Biochemist: A lone histidine sits among the methionines and leucines of this site. It belongs to our target, a DUF1934 domain-containing protein from Bacillus.

Target: MGQAVKVPVDIKFSSDIKDQEEQTQISFNTNGLYYIKEGQYYLMFNEQLEGQGPIKTTIKWSDQDAWIKRSGSVNMRIPFELHKKTKGIHETPEIKIEMTAHTEDLQHKWDEHNRSGMFGLTYTLRMQGQLVGLYKLDVQFKEEL

Starting minibinder: MRRRRRREELLERLKRIFASLVDFFWRYLGGPPRSATIEEKDGKVTLKLKRKNGSIMRFAFELRKQ

Folding the sequences together gives this model.
């Protein structure tokens, strides 16, 4: 029951960011690994921003909580709990920035027949008391073949 | 001179801090701000961002020892 499933996947990552009347979207495609361990779901992939060293990103989720972790040239971890405020950290060798996320929605699914899935997250983010924005994260993934 | 070398090292640290915030700008702001400045005084770093909608964010933090 609940066997580990390790699946190489193609990933489409998008984030819709709203601050007051301004709305911006970022998106990218990458490759990664999807797996299930002890009833928890994981998505792992590498990211490369221009002018930065490589960054490893992991998203872990369950029905009511998740976290996003990035490691490499920065270290960052933001936990999410449905309908709650949680504290996260964005850290470099030079500085440490604390943040607060308030999670409004968390959705996920895995379609074993199509070998594809999604992870969706809606939250607001604050840093040092300042509202940064409202975020709608949409991660679509499908078995690579 | 020793004082000049120390100032040059500080400027390089500030440049690294700003460079490390490129990921922050793309992940949290959806891209670069309209303007951004970084200043240091007595070990305290102040980051001022003017967002595309005109609002201003200010962050203050202590420099970490390396």
């Amino acid at each position: 029951m609940g066997q580990a499933v390790k699946v190489p996947v193609d990933i489409k990552f998008s984030s819709d960011i709203k601050d007051q009347e301004e709305q911006t979207q970022i998106s990218f495609n990458t490759n990664g690994l999807y797996y299930i361990k002890e009833g928890q779901y994981y998505l792992m992939f590498n990211e490369q921003l221009e002018g930065q060293g490589p960054i490893k990103t992991t998203i872990k989720w369950s029905d009511q909580d998740a976290w996003i972790k990035r490691s490499g040239s920065v270290n960052m971890r933001i936990p999410f709990e449905l309908h709650k405020k949680t504290k996260g950290i964005h850290e470099t060798p030079e500085i440490k920035i604390e943040m607060t996320a308030h999670t409004e929605d968390l959705q996920h699914k895995w379609d074993e027949h199509n070998r594809s899935g999604m992870f969706g997250l809606t939250y607001t983010l604050r840093m040092q008391g300042q509202l940064v924005g409202l975020y709608k994260l949409d991660v679509q993934f499908k078995e690579e073949l | 001179m020793r004082r000049r070398r120390r100032r040059e090292e500080l400027l390089e640290r500030l440049k690294r801090i700003f460079a490390s915030l490129v990921d922050f700008f793309w992940r949290y702001l959806g891209g670069p701000p309209r303007s951004a400045t970084i200043e240091e005084k007595d070990g305290k770093v102040t980051l001022k961002l003017k967002r595309k909608n005109g609002s201003i964010m200010r962050f203050a933090f202590e420099l970490r020892k390396q």

Structural biologist: All structures and binding outcomes here are computed predictions, not measurements. Edited residues are the binder's, and the partners they touch are the target's. Each mutant is compared with the template, the best design so far.

Biochemist: Take S20E/Y28F, in the helix. Ser20 touches Thr92, while Tyr28 packs against Ile78, Met99 and Leu125. Is binding preserved, improved or reduced?

Structural biologist: Reduced, in the prediction. Glu20 hydrogen-bonds to Thr92, but Phe28 trades Ile78 and Met99 for Met76. The missing hydroxyl may matter, though either edit could be responsible.

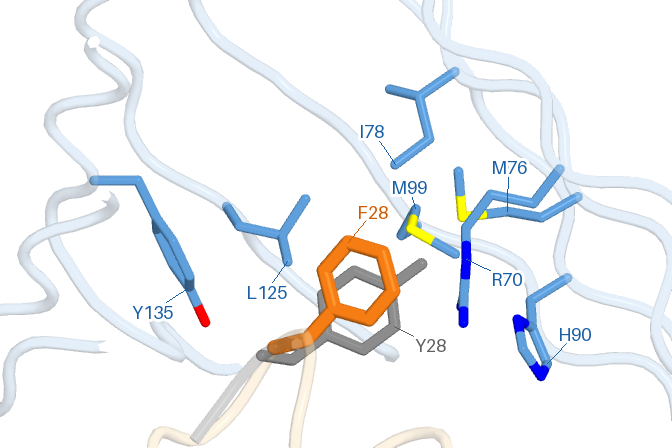
Y28F near Met76, Ile78 and Met99, with the old side chain gray, the new one orange and target residues blue. Each close-up shows one of several predicted models, with close polar atoms joined by dashes; a bond that most other predictions lack is treated as absent in the text.

Biochemist: In D23Q/G30M, helical Asp23 touches Leu49 and pairs with Arg70, and loop Gly30 only grazes the target. An upgrade?

Structural biologist: No, a predicted sideways move. Gln23 gives up the salt bridge and adds Gln52, while Met30 makes little contact. That charge pair looks dispensable.

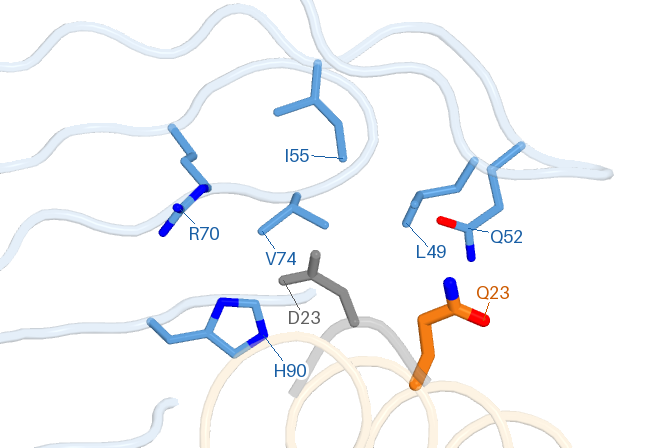
D23Q with target Leu49, Gln52 and Arg70.

Biochemist: D23Y/S55K changes that aspartate again, plus strand residue Ser55, which brushes Asp19 and Gln20. How would you characterise it?

Structural biologist: Favourable: predicted binding improves, and this becomes the template. Tyr23 spreads across Leu49, Gln52, Ile55, Val74 and His90. Lys55 forms a salt bridge to Asp19 and hydrogen-bonds to Leu131's backbone. A ring on a largely nonpolar patch and a cation beside an acid could both help.

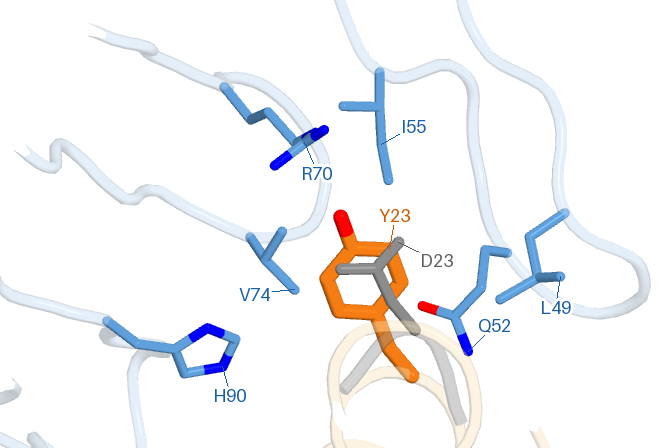
D23Y with target Leu49, Gln52, Ile55, Val74 and His90.

Biochemist: N53S shortens a loop residue that hydrogen-bonds to Asp19's side chain and backbone and touches Glu22. Gain, loss or neutral?

Structural biologist: A predicted loss. Ser53 makes a backbone hydrogen bond with Glu22 but loses both bonds to Asp19, probably for lack of reach.

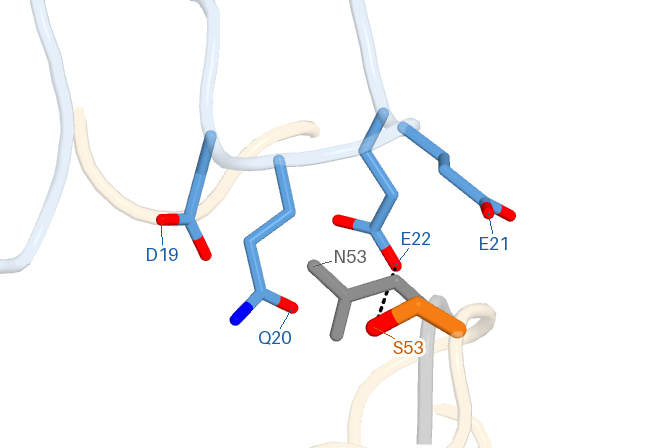
N53S with target Asp19 and Glu22.

Biochemist: L29K/K55L replaces Leu29, a helix residue with only glancing contacts, and the lysine paired with Asp19. Worth pursuing?

Structural biologist: No, it's predicted to bind worse. Lys29 hardly engages, Leu55 has no steady partner, and the pose shifts, loosening Tyr23's packing. The lost salt bridge is a plausible cause, but it isn't isolated.

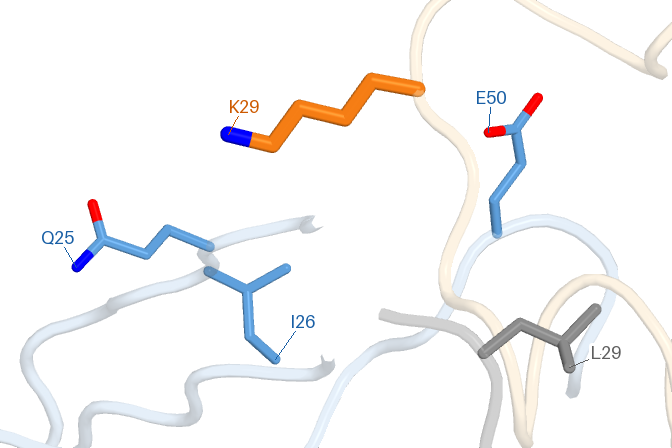
L29K near target Gln25 and Ile26, with the old binder laid onto the new pose.

Biochemist: I56Y alters a strand residue that just skims Gln130. Does it retain less affinity?

Structural biologist: No, about the same is predicted. Tyr56 finds no lasting contact, so its ring apparently goes unused.

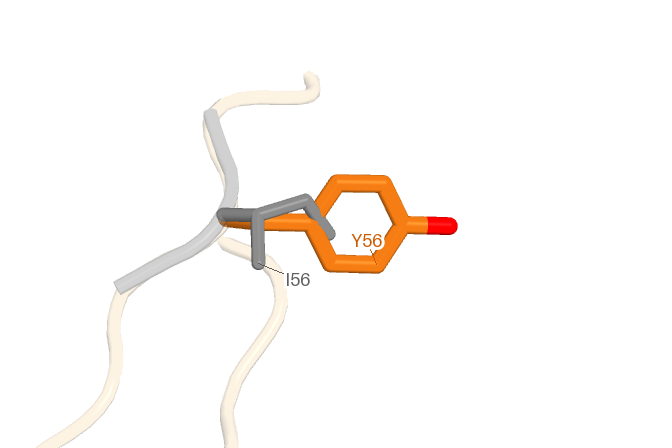
I56Y, with no target residue close enough to draw.

Biochemist: Now R27F, in the helix. Arg27 pairs with Glu47 but also lies against Arg70. What happens to binding?

Structural biologist: It improves in the prediction, and Phe27 joins Tyr23 and Lys55 in the template. The ring packs against Ile55 and Arg70. Removing repulsion between the arginines and adding nonpolar contact likely outweigh the lost salt bridge.

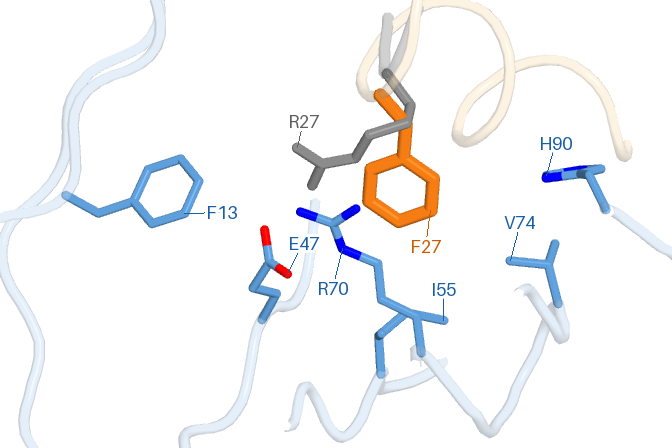
R27F with target Glu47, Ile55 and Arg70.

Biochemist: Ser20 now scarcely reaches Val74 and Thr92. Is S20N an upgrade?

Structural biologist: No, predicted binding stays level. Asn20 rests against both, but that extra contact seems to count for little.

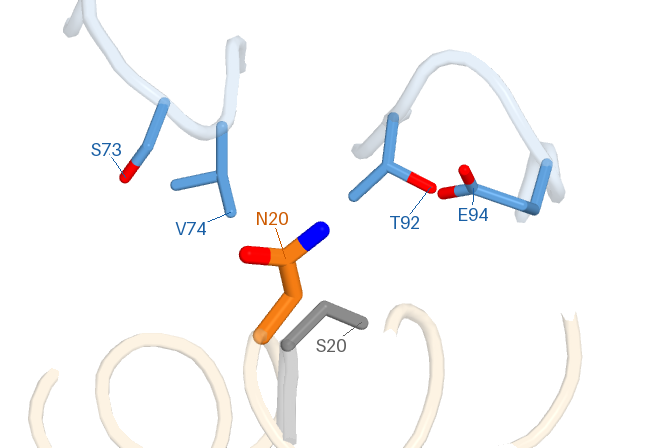
S20N with target Val74 and Thr92.

Biochemist: I17A/S20N combines that edit with trimming the binder's helical Ile17, which packs against Glu94 and Ile95. What is the effect?

Structural biologist: Strongly unfavourable in the prediction. Asn20 hydrogen-bonds to Thr92 and Glu94, but Ala17 loses Ile95. Since S20N alone is neutral, the lost hydrophobic contact is the likely cause.

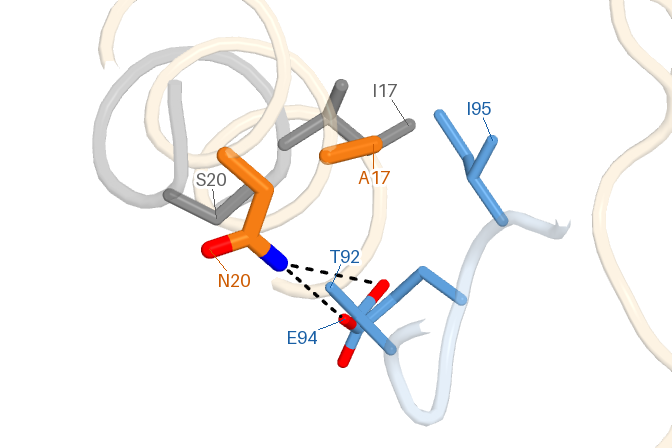
I17A/S20N with target Thr92, Glu94 and Ile95.

Biochemist: Loop residue Arg64 pairs with Glu91, hydrogen-bonds to the backbones of Thr92 and Glu94, and packs against Glu94 and Ile95. How do you label R64L?

Structural biologist: Neutral, as modelled. Leu64 keeps the packing and the backbone bond to Glu94, and adds Lys96. The charge appears optional.

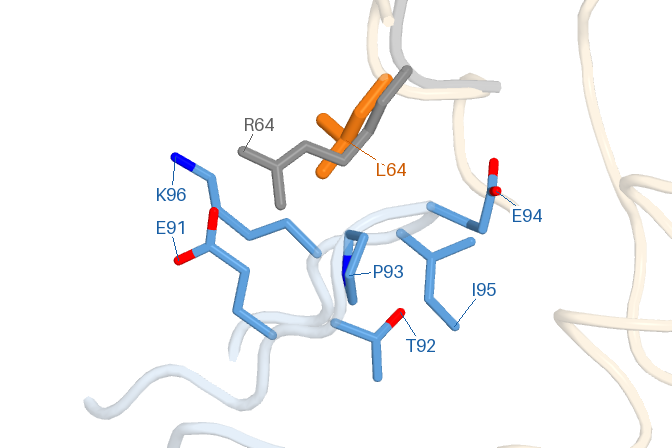
R64L with target Glu91, Glu94, Ile95 and Lys96.

Biochemist: Next door, Lys65 has no stable partner. Is K65P worth pursuing?

Structural biologist: Not for binding, which is predicted to be unchanged. Pro65 also stays clear, and the tail seems to tolerate its rigidity.

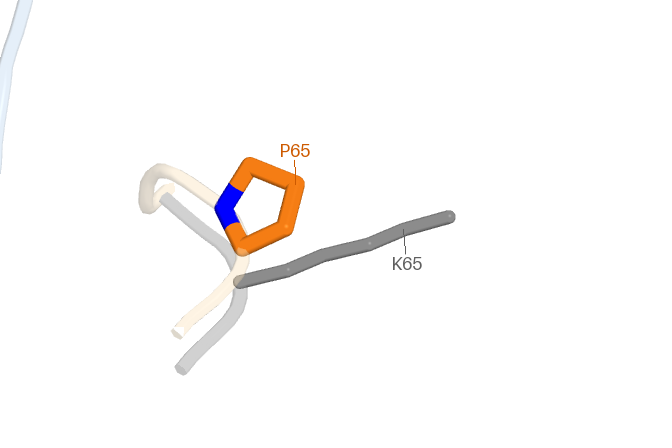
K65P, with no target residue near enough to show.

Biochemist: I17A/R58V removes the isoleucine against Ile95 and swaps strand residue Arg58, whose backbone bonds to Gln130. Does it retain less affinity?

Structural biologist: Yes, far less is predicted. Val58 keeps the backbone bond, while Ala17 again loses Ile95. The repeat points toward I17A.

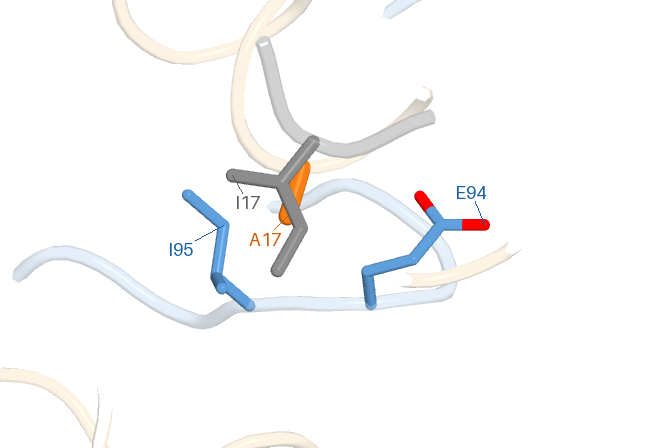
I17A with target Glu94 and Ile95.

Biochemist: In W26E/P32R, helical Trp26 lies against Ile26 and Leu49 of the target, and loop Pro32 has no steady contact. Preserved, improved or reduced?

Structural biologist: Greatly reduced, by prediction. Neither new residue engages, and the binder's Tyr23 loses Leu49 too. Uncovering that hydrophobic patch probably hurts, though losing the proline may also matter.

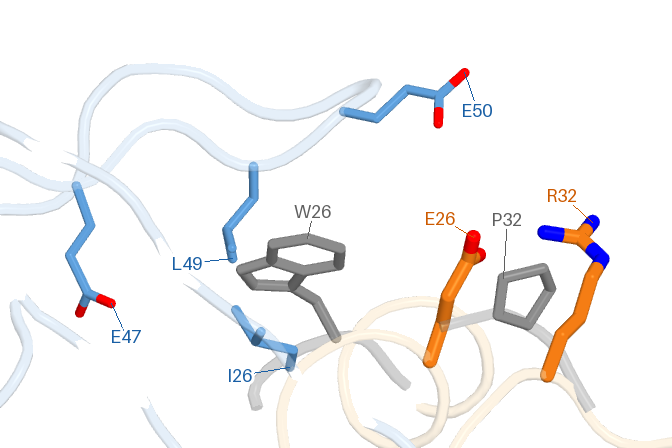
W26E/P32R with target Ile26 and Leu49.

Biochemist: Leu21, in the helix, has no consistent target contact. Is L21I an upgrade?

Structural biologist: No, a large predicted downgrade. Ile21 reaches Ile95, yet the binder's Tyr23 loses its hydrogen bonds to the Leu49 and Gly53 backbones. Branching near the backbone may disturb how the helix sits.

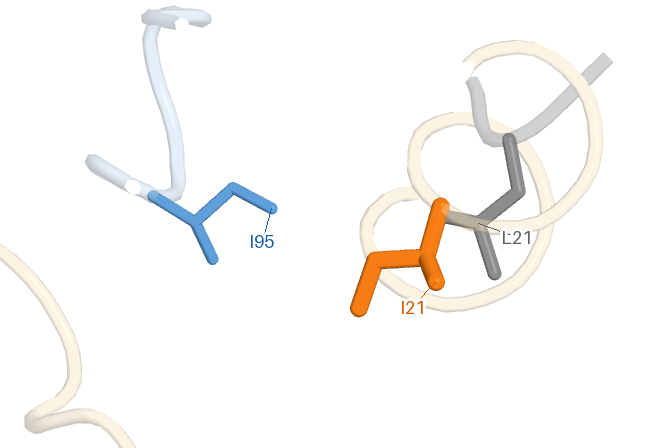
L21I with target Ile95.

Biochemist: Gly30, just past the helix, grazes the target's Ile17, Thr24 and Ile26. Characterise G30Y.

Structural biologist: Very unfavourable in the model. Tyr30 hydrogen-bonds to Val132's backbone, but the binder's Arg13 loses its salt bridge to Glu94, and its Val22 leaves Gln52. Methionine was tolerated here in an earlier template, so the rigid ring may be the difficulty.

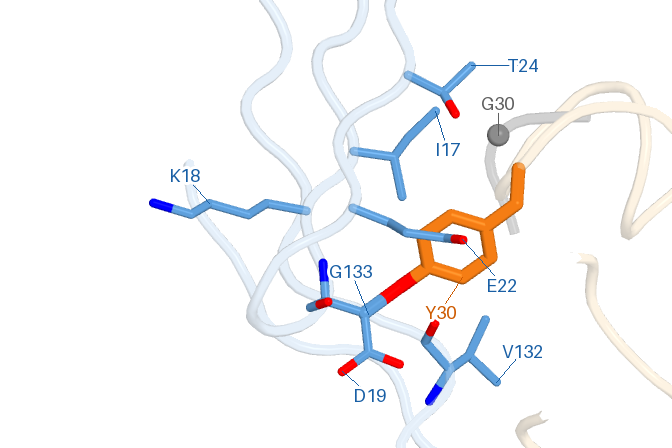
G30Y near target Ile17, Thr24 and Val132, with the old binder laid onto the new pose.

Biochemist: R58V/R64L replaces the arginines that contact Gln130 and the Glu91 to Ile95 stretch. Gain, loss or neutral?

Structural biologist: Predicted neutral. The backbone bonds to Gln130 and Glu94 survive, and they need no particular side chain. This further implicates I17A in the I17A/R58V result.

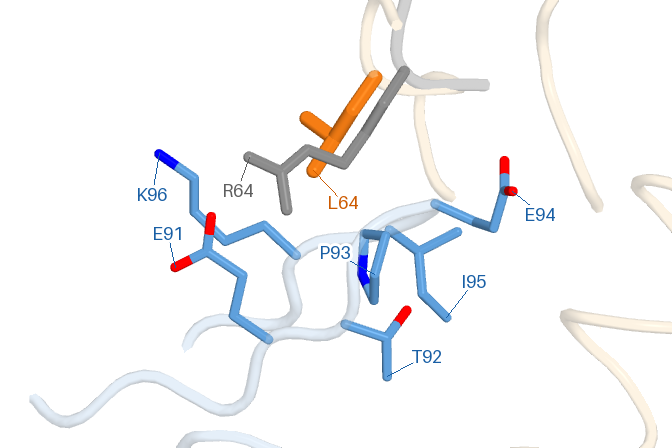
R64L with target Glu91, Glu94 and Ile95.

Biochemist: R13K/Y28E changes two helix residues. Arg13 pairs with Glu94. Tyr28 now nestles among Met76, His90, Met99, Leu125 and Met127, hydrogen-bonding to His90. Worth pursuing?

Structural biologist: No, it's predicted to bind much worse. Lys13 loses Glu94, and Glu28 loses Met76, His90 and Met127. A carboxylate probably suits this greasy pocket poorly, though the two effects can't be separated.

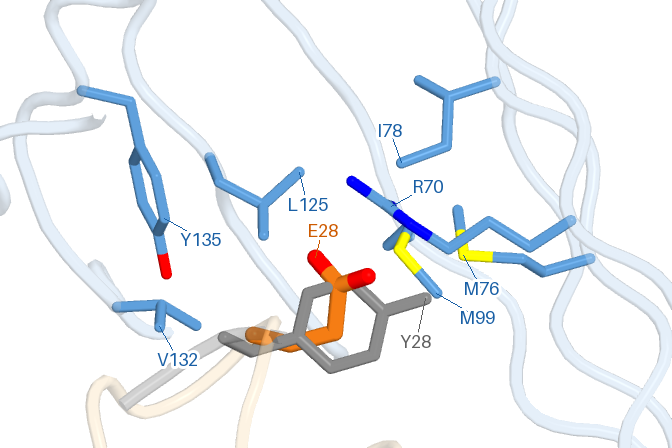
Y28E with target Met76, Met99 and Leu125.

Biochemist: I17F/G30L enlarges both the isoleucine against Glu94 and Ile95 and the glycine at the interface's edge. Does it retain less affinity?

Structural biologist: Yes, much less in the prediction. Phe17 touches His90, Glu91, Thr92, Ile95 and Ile97, Leu30 has no steady partner, and the pose shifts. Either bulkier residue might displace the helix.

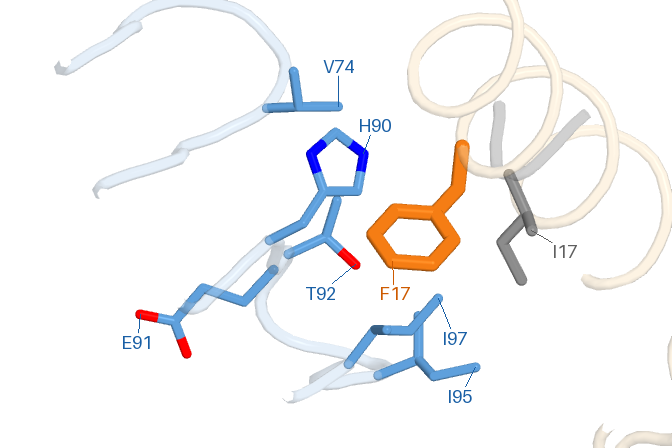
I17F with target His90, Thr92, Ile95 and Ile97, the old binder laid onto the new pose.

Biochemist: Strand residue Phe59 packs against Met127 and Gln128. How does binding fare with F59N?

Structural biologist: Predicted binding is reduced. Asn59 only brushes them, presumably being too small and polar to cover the methionine.

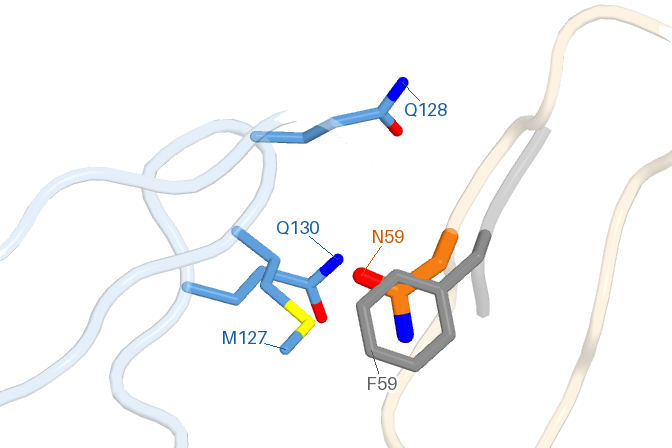
F59N with target Met127 and Gln128.

Biochemist: Which design comes out best overall?

Structural biologist: The one carrying D23Y/R27F/S55K. It is predicted to bind far better than the start, with a confidently modelled interface.

Final design: MRRRRRREELLERLKRIFASLVYFFWFYLGGPPRSATIEEKDGKVTLKLKRKNGKIMRFAFELRKQ

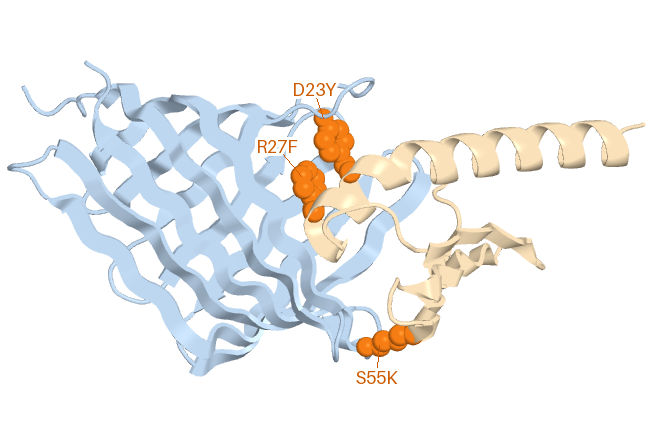
The final complex, with the target pale blue, the binder pale orange and side chains that differ from the start as orange spheres.

Biochemist: So what does this target want from a binder?

Structural biologist: The predictions favor a helix rich in aromatics: Tyr23 over the target's Leu49, Ile55 and Val74, Trp26 on Ile26 and Leu49, Phe27 beside Arg70, and Tyr28 in the pocket by His90. The binder's Phe24 also lies against His90, though no mutant tests it. They favor the binder's Ile17 against Ile95 and its Phe59 against Met127.

Near the target's acidic Asp19 and Glu22, they favor hydrogen-bond donors and positive charge, supplied by the binder's Arg51, Asn53 and Lys55. Binder positions 58 and 64 contribute backbone bonds and tolerate other side chains, while 56 and 65 look permissive.

They disfavor a positive charge beside the target's Arg70, and small or acidic replacements for the binder's hydrophobic anchors. Isoleucine at binder position 21 and tyrosine at 30 also fare badly despite making new contacts, probably because they unsettle the helix's existing fit.